# Reading a nanobody interface on a bacterial DUF2442 protein

A phenylalanine sits in a loop of the target, a bacterial DUF2442 domain-containing protein, with several aspartates nearby. The starting nanobody gathers framework and CDR side chains around its ring.

Target sequence: MYSGVKEVQPLPDYELLLTFENNEKRIFDMKPCLNKGLFKQLKDISLFNSVHVSFDTIQWDNGLDLCPEFLYTESISYTEKIPLKVQV

Starting nanobody: EVQLVESGGGLVQPGGSLTLSCAASGFTFSNYKMAWYRQAPGKKRELVAYINALGNPQYMKSVKGRFTISRDNAKNSVYLQMNSLRAEDTAVYYCAANHPSTHPEYWGQGTLVTVSS

A model of the two together, with the target as the first chain:
């Protein structure tokens, strides 16, 4: 069972910090998507950083979005990916 | 004035079909992400399906394979084709719109779907 996304924060190196409605935090790596179709546009840092929540998932200002199930299944737990040095 | 007006709700037997429509006015429809939500009595409103500004649809697991969302930009309309209806699909269905770059969010007033014998 997936949960919807309630917060997103762009991170360096084309990663995203996602907070799901169940309060779980996960890291999603956009780099594998950046060579595919219209997602190539997200190499532009300004556009990448436009990411925000819309209808329980994320979208960018150009209208691209990703399915919340895909975001959950292809991300990793925040505590597994990002050690304490990022918390400040 | 922005308006989203849902129609097509009604009473239908289990296993039946219904098509919901949402007519939009007061904004540039083709630039908006469109969604259907539903709320059953005593439950939280839940996402059913959306179609993004690029025309790509997505469905929640509970309706995937039974419901189809579509849009007609020439008619400023979004549709939800509901097939193989079940009692648990009984709800008020809401149309919603969101612009990706300016992020306004608009909601319709809802249309009731009742699935009952």
């Amino acid at each position: 069972m997936y949960s919807g996304v309630k917060e997103v924060q762009p991170l360096p190196d084309y990663e995203l910090l996602l907070t799901f409605e169940n309060n779980e935090k996960r890291i999603f790596d956009m780099k594998p998507c950046l060579n595919k179709g219209l997602f190539k546009q997200l190499k532009d840092i300004s556009l990448f950083n436009s990411v925000h929540v819309s209808f329980d998932t994320i979208q960018w200002d150009n209208g691209l979005d990703l399915c919340p199930e895909f975001l959950y299944t292809e991300s990793i737990s925040y505590t597994e990916k990002i050690p304490l040095k990022v918390q400040v | 004035e922005v308006q989203l007006v849902e129609s097509g709700g009604g009473l239908v037997q289990p296993g039946g079909s219904l098509t919901l429509s949402c007519a939009a006015s007061g904004f540039t429809f083709s630039n908006y992400k469109m969604a259907w939500y539903r709320q059953a009595p005593g439950k939280k409103r839940e996402l059913v399906a959306y179609i993004n500004a690029l025309g790509n649809p997505q469905y929640m697991k509970s309706v995937k394979g039974r419901f189809t969302i579509s849009r007609d930009n020439a008619k400023n309309s979004v549709y939800l084709q509901m097939n193989s209806l079940r009692a648990e699909d009984t709800a008020v269905y809401y149309c919603a719109a969101n612009h990706p770059s300016t992020h306004p969010e608009y909601w319709g007033q809802g249309t009731l779907v009742t699935v009952s014998s």

That ring is target Phe55. Each mutant below is made from the best design so far and compared with it. All structures and outcomes are computed, not measured, and real binding may differ.

## 1. Y50D

Binder Tyr50, in CDR2, lies against target Thr57 and Asp65. The predicted verdict on Y50D is strongly detrimental. The mutant has no reliable placement, perhaps because target Asp65 repels the new carboxylate. Tyrosine stays.

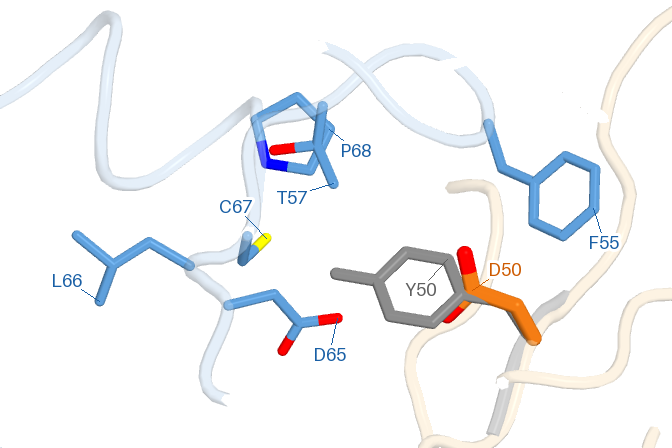
Y50D laid onto the earlier pose, with the old side chain gray, the new one orange and target residues, including Thr57 and Asp65, blue. Here and below, any dashes link polar atoms that lie close in one sampled model; the text counts only contacts that most of the models share.

## 2. N98L

Binder Asn98, in CDR3, hydrogen-bonds to target Ser54 and Gln59 and touches Phe55. With N98L, the modelled complex is much weaker. No convincing arrangement emerges, plausibly because leucine's side chain cannot form those bonds. The swap is dropped.

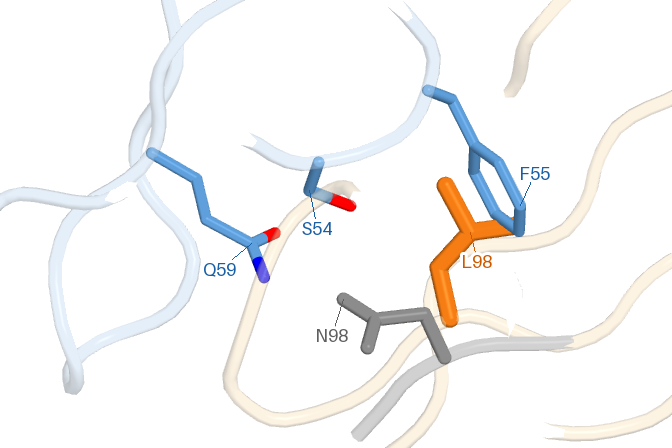
N98L laid onto the earlier pose, beside target Ser54, Phe55 and Gln59.

## 3. N52D

Binder Asn52, in CDR2, hydrogen-bonds to target Asp65. The expected effect of N52D is very unfavorable, and the docking becomes uncertain. Aspartate keeps the shape but probably confronts one acid with another where a donor is needed. Asparagine remains.

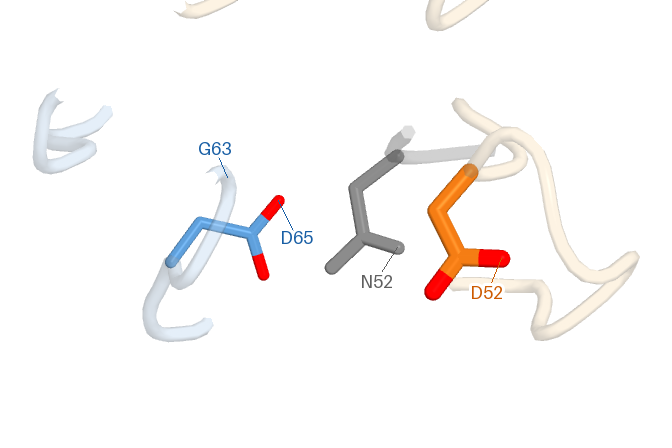
N52D near target Gly63 and Asp65.

## 4. A53I/Q58Y

In the binder's CDR2, Ala53 has no consistent target contact, while Gln58 rests on target Cys67. The double mutant is predicted to outbind the starting design, and both swaps are carried forward.

Binder Ile53 reaches target Gly63, and Tyr58 covers target Cys67 and Pro68. Elsewhere, binder Pro100 gains contact with target Gln59, while binder Leu54 loosens from target Leu64. Added nonpolar packing probably helps, though neither swap can be credited alone.

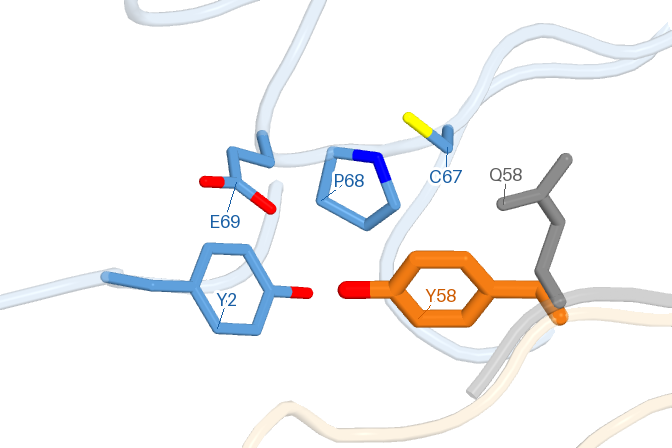
Q58Y beside target Cys67, Pro68 and Glu69.

## 5. P100Y

Binder Pro100, in CDR3, meets target Gln59, Asp61 and Gly63, and its backbone hydrogen-bonds to target His52. P100Y is predicted to be highly detrimental. The nanobody finds no dependable position, suggesting that the loop relies on proline's compact, constrained ring, which is kept.

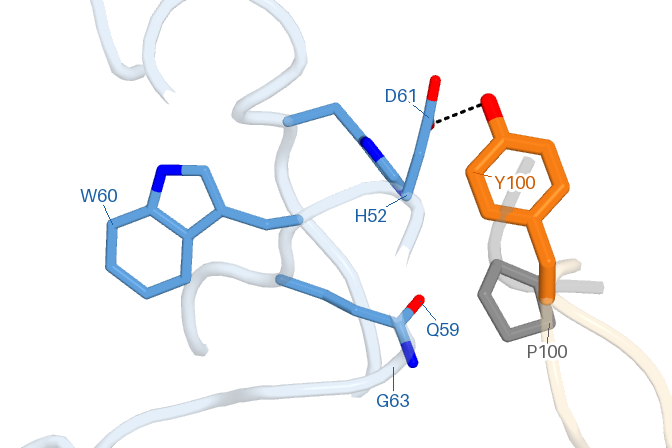
P100Y among target His52, Gln59, Asp61 and Gly63.

## 6. L54Y

Binder Leu54, in CDR2, now only grazes target Leu38 and Leu64. When L54Y is introduced, the computed complex is tighter, making this the best design so far.

Binder Tyr54 settles against target Leu38, Gly63 and Leu64 and hydrogen-bonds to the backbone of Asn62, although binder Pro100 loses target Gln59. Tyrosine seems to suit a greasy patch with a polar edge.

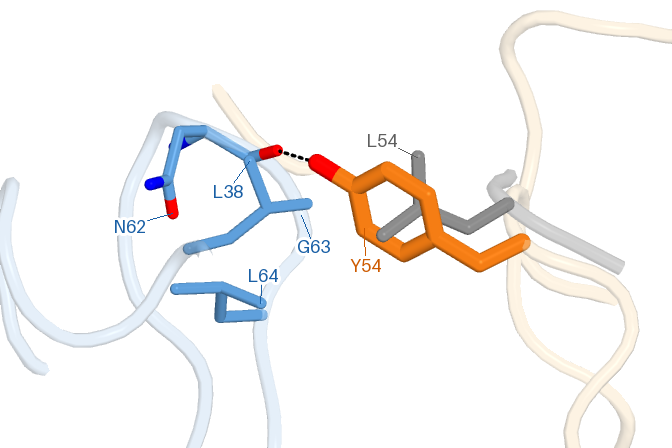
L54Y with target Leu38, Asn62, Gly63 and Leu64.

## 7. K33I

Binder Lys33, in CDR1, lies along target Phe55 and forms a salt bridge with Asp65. The predicted effect of K33I on binding is sharply unfavorable. No trustworthy pose results, probably because isoleucine lacks the reach and charge to partner the aspartate. Lysine stays.

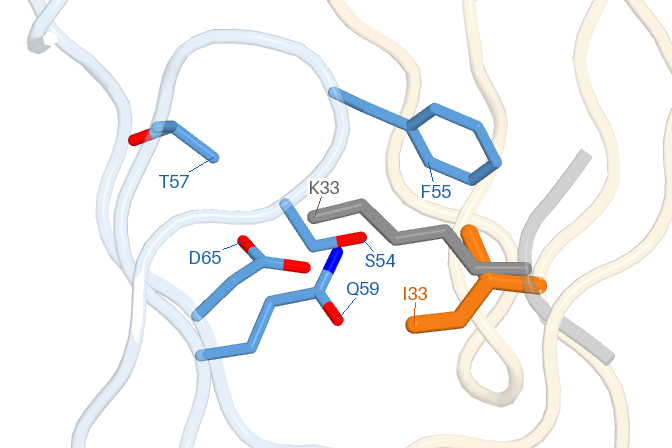
K33I near target Phe55 and Asp65.

## 8. A97M

Binder Ala97, in CDR3, just brushes target Phe55. The A97M mutant is expected to fall far short of the best design so far and is set aside. Methionine makes the same marginal contact, so the contacts leave this loss unexplained.

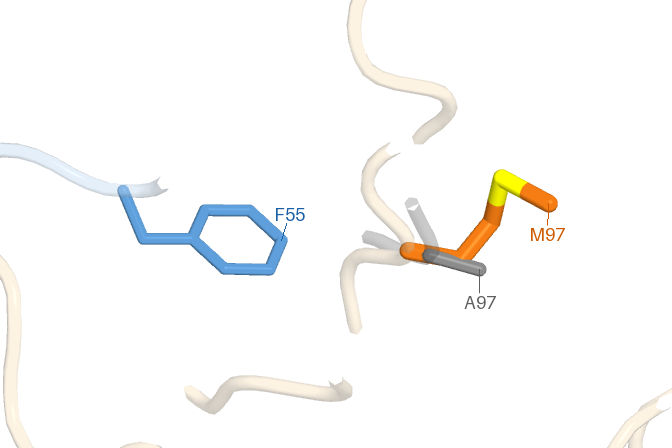
A97M near target Phe55.

## 9. A96V

Next door in CDR3, binder Ala96 sits directly against target Phe55. The computed verdict on A96V is inconsequential. Valine touches the same ring, so a little extra bulk appears tolerable here, but alanine is retained.

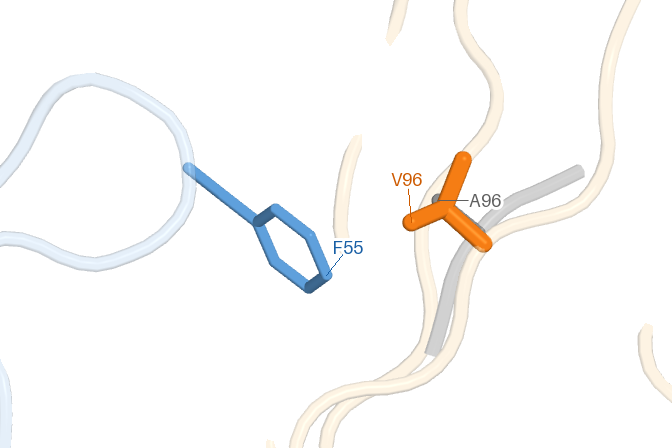
A96V beside target Phe55.

## 10. P104V

Binder Pro104, in CDR3, makes no lasting contact with the target. With P104V, the predicted complex is tighter, and the swap is kept.

Valine has no steady partner either, but binder Pro100 regains target Gln59. An indirect adjustment of the loop is possible, though the contacts do not establish it.

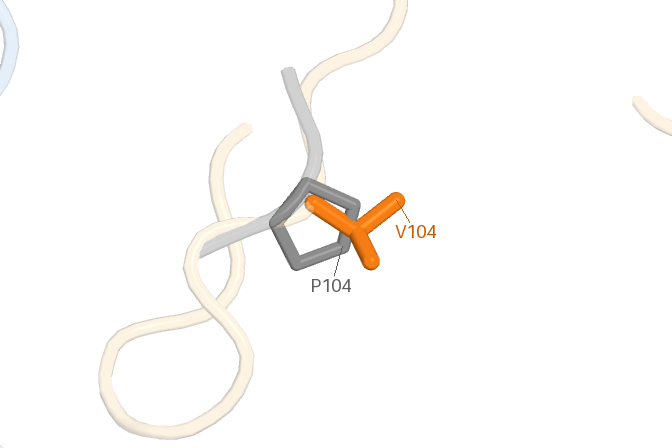
P104V, with no target residue close enough to draw.

## 11. N98L/H103S

In CDR3, binder Asn98 hydrogen-bonds to target Ser54 and Gln59, and binder His103 to target His52 and Asp61. The pair's expected effect is very unfavorable, and neither swap is kept.

The mutant cannot be placed with confidence. Because N98L does this alone, the result says little about serine.

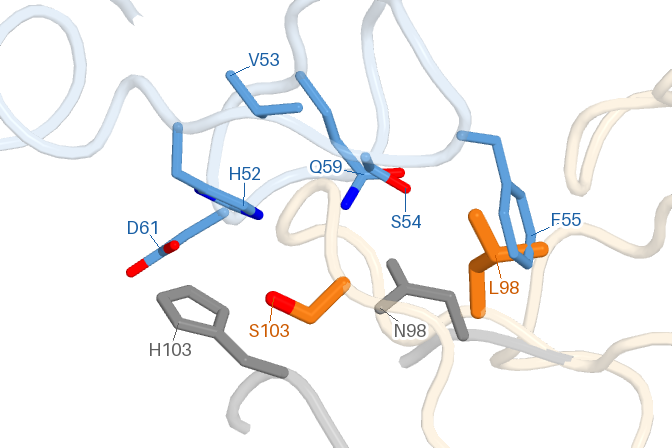
N98L/H103S laid onto the earlier pose, near target His52, Ser54, Gln59 and Asp61.

## 12. P100S

This swap replaces binder Pro100, which contacts target His52, Gln59, Asp61 and Gly63. The mutant is predicted to underperform the best design so far by a wide margin and is discarded.

Serine only skims target His52. Binder His99 and Val104 gain contacts, but Tyr37, Tyr50 and Ser101 lose some. Smallness seems insufficient without proline's packing and rigidity.

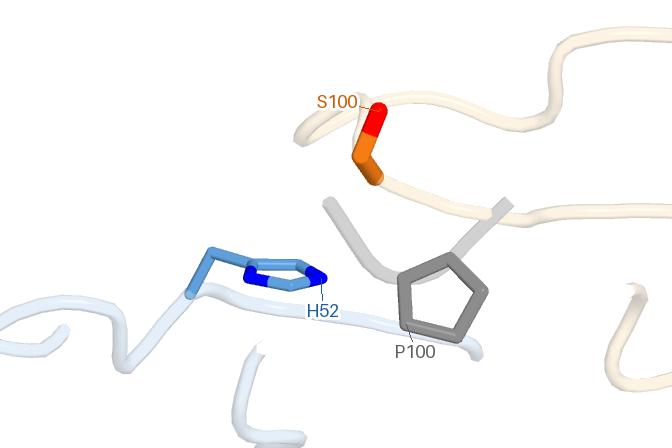
P100S near target His52, with the old binder laid onto the new pose.

## 13. Y54T

Binder Tyr54 covers target Leu38, Gly63 and Leu64 and bonds to the Asn62 backbone. Y54T is judged severely detrimental in the prediction. Threonine holds no regular contact, presumably being too short to reach the patch. Tyrosine remains.

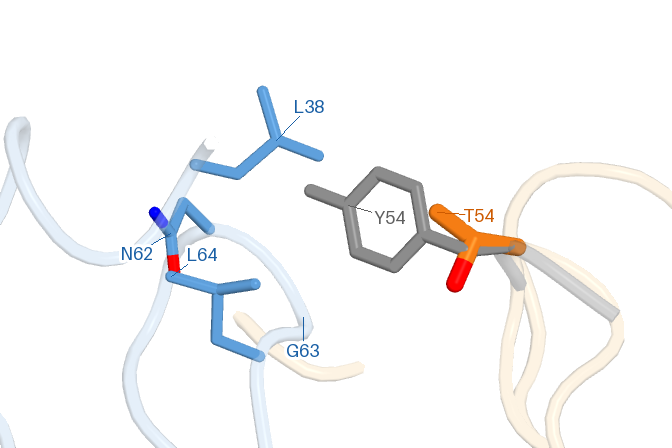
Y54T with target Leu38, Asn62, Gly63 and Leu64.

## 14. P100H

Histidine now replaces binder Pro100 beside target His52, Gln59, Asp61 and Gly63. The modelled complex is weaker, so proline stays.

Binder His100 hydrogen-bonds to target Asp61, and the backbone of binder His99 to target His52 and Gln59. Binder Tyr37, Tyr50 and Ser101 again lose contacts. The new bonds may partly offset losing proline's shape, which would explain a milder loss than with serine or tyrosine.

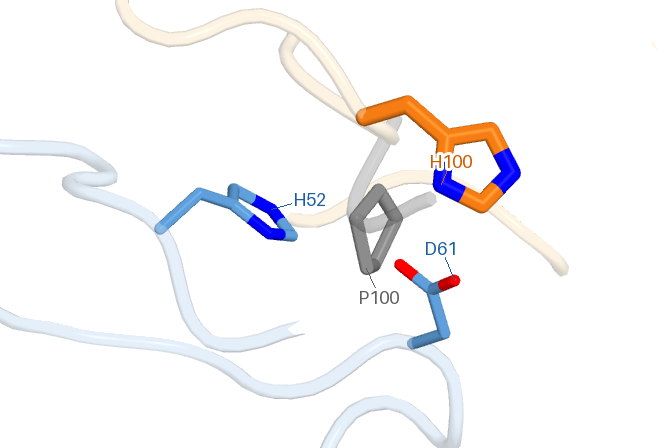
P100H near target His52 and Asp61, with the old binder laid onto the new pose.

## 15. Y58R

Binder Tyr58 lies over target Cys67 and Pro68. The computed effect of Y58R on binding is unfavorable, and it is dropped.

Arginine keeps target Cys67 but misses Pro68, and binder Tyr37 loses its hydrogen bond to target Asp56. Glutamine also misses that proline, so an aromatic face probably fits it better.

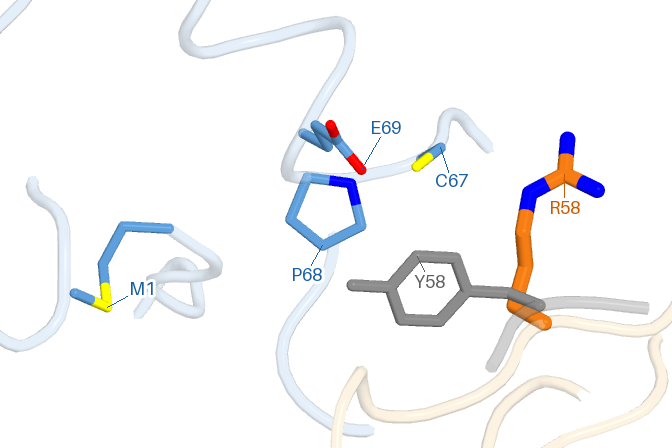
Y58R beside target Cys67, Pro68 and Glu69.

## 16. N98D/E105D

In CDR3, binder Asn98 engages target Ser54, Phe55 and Gln59, while binder Glu105 scarcely reaches target Phe55. The double mutant is expected to bind less well than the best design so far and is not kept.

Binder Asp98 preserves the asparagine's contacts, while Asp105 has no stable partner. Binder Lys33 and Tyr37 lose hydrogen bonds to target Ser54 and Asp56, respectively, though binder Tyr58 gains target Glu69. Extra negative charge may suit this acidic site poorly, but the swaps cannot be separated.

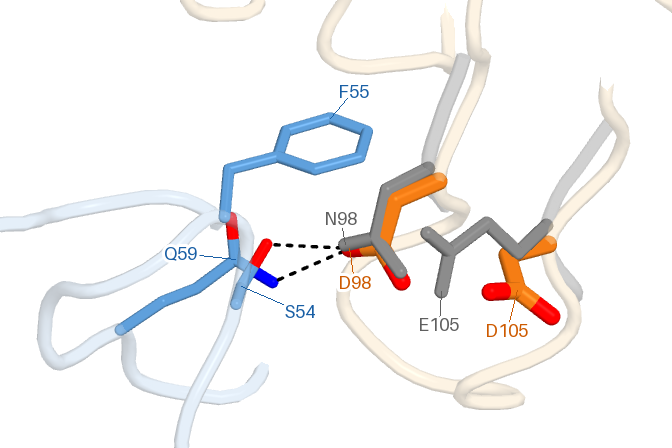
N98D/E105D near target Ser54, Phe55 and Gln59.

## 17. Y50N/Y58F

Binder Tyr50 touches target Phe55, Thr57 and Asp65, and binder Tyr58 touches target Cys67 and Pro68. Together, the swaps are predicted to make little difference, and both tyrosines stay.

Binder Asn50 touches target Phe55 and hydrogen-bonds to its backbone, while binder Phe58 keeps its predecessor's contacts and adds target Thr57. Binder Lys33 bonds to target Thr57 and binder Lys64 pairs with target Glu69, but binder His103 loses its bond to target Asp61. Gains and losses may cancel. The tolerance of neutral asparagine here also hints that charge is the trouble with Y50D.

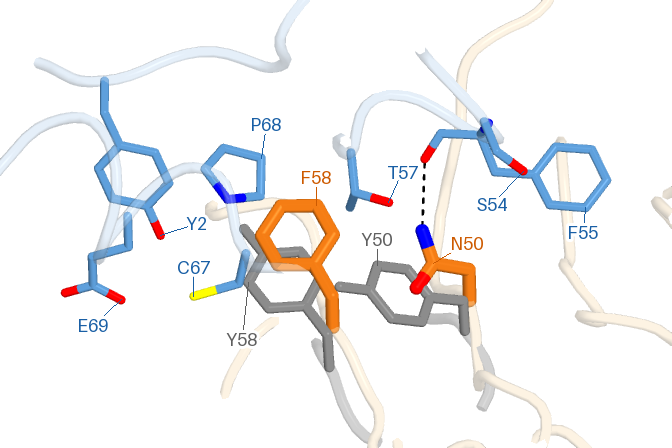
Y50N/Y58F with target Phe55, Thr57, Cys67 and Pro68.

## 18. N98Y

Binder Asn98 bridges target Ser54 and Gln59 beside Phe55. When N98Y is introduced, the predicted complex is far weaker, so asparagine stays.

Tyrosine touches all three and hydrogen-bonds to target His52, but forfeits the original bonds. Binder Lys33, Tyr37 and Leu47 also lose contacts with target Ser54 or Asp56. Broader packing apparently cannot replace a small, well-placed polar group.

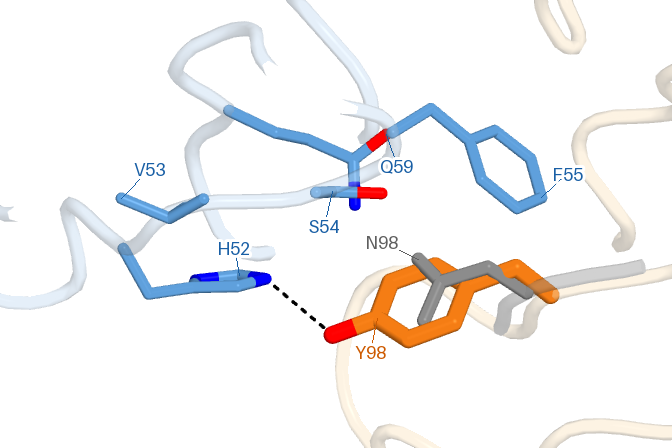
N98Y among target His52, Ser54, Phe55 and Gln59.

## What this target wants from a binder

The best design overall carries A53I/L54Y/Q58Y/P104V. It is predicted to bind far better than the start, with a confidently modelled interface.

Final nanobody: EVQLVESGGGLVQPGGSLTLSCAASGFTFSNYKMAWYRQAPGKKRELVAYINIYGNPYYMKSVKGRFTISRDNAKNSVYLQMNSLRAEDTAVYYCAANHPSTHVEYWGQGTLVTVSS

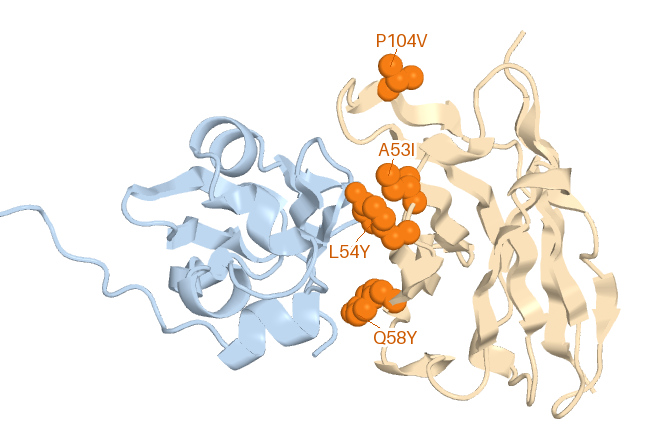
The whole final complex, with the target pale blue, the binder pale orange and side chains that differ from the start as orange spheres.

The predictions favor enclosing target Phe55, here with binder Lys33, Ala35, Tyr37, Leu47, Tyr50, Ala96 and Asn98. Around it they favor matched polar partners: binder Lys33 and Asn52 for target Asp65, and a small neutral amide at binder position 98 for target Ser54 and Gln59. Proline fares best at binder position 100.

Toward the edges, they favor aromatic rings, with binder Tyr54 on target Leu38 and Leu64 and a ring at position 58 over target Pro68. Binder Val104 seems to help indirectly, while Ile53 is never tested alone.

The predictions argue against acids facing target Asp65, removing the charge at binder position 33, a short side chain at 54, methionine at 97, leucine or tyrosine at 98, and giving up the proline at 100.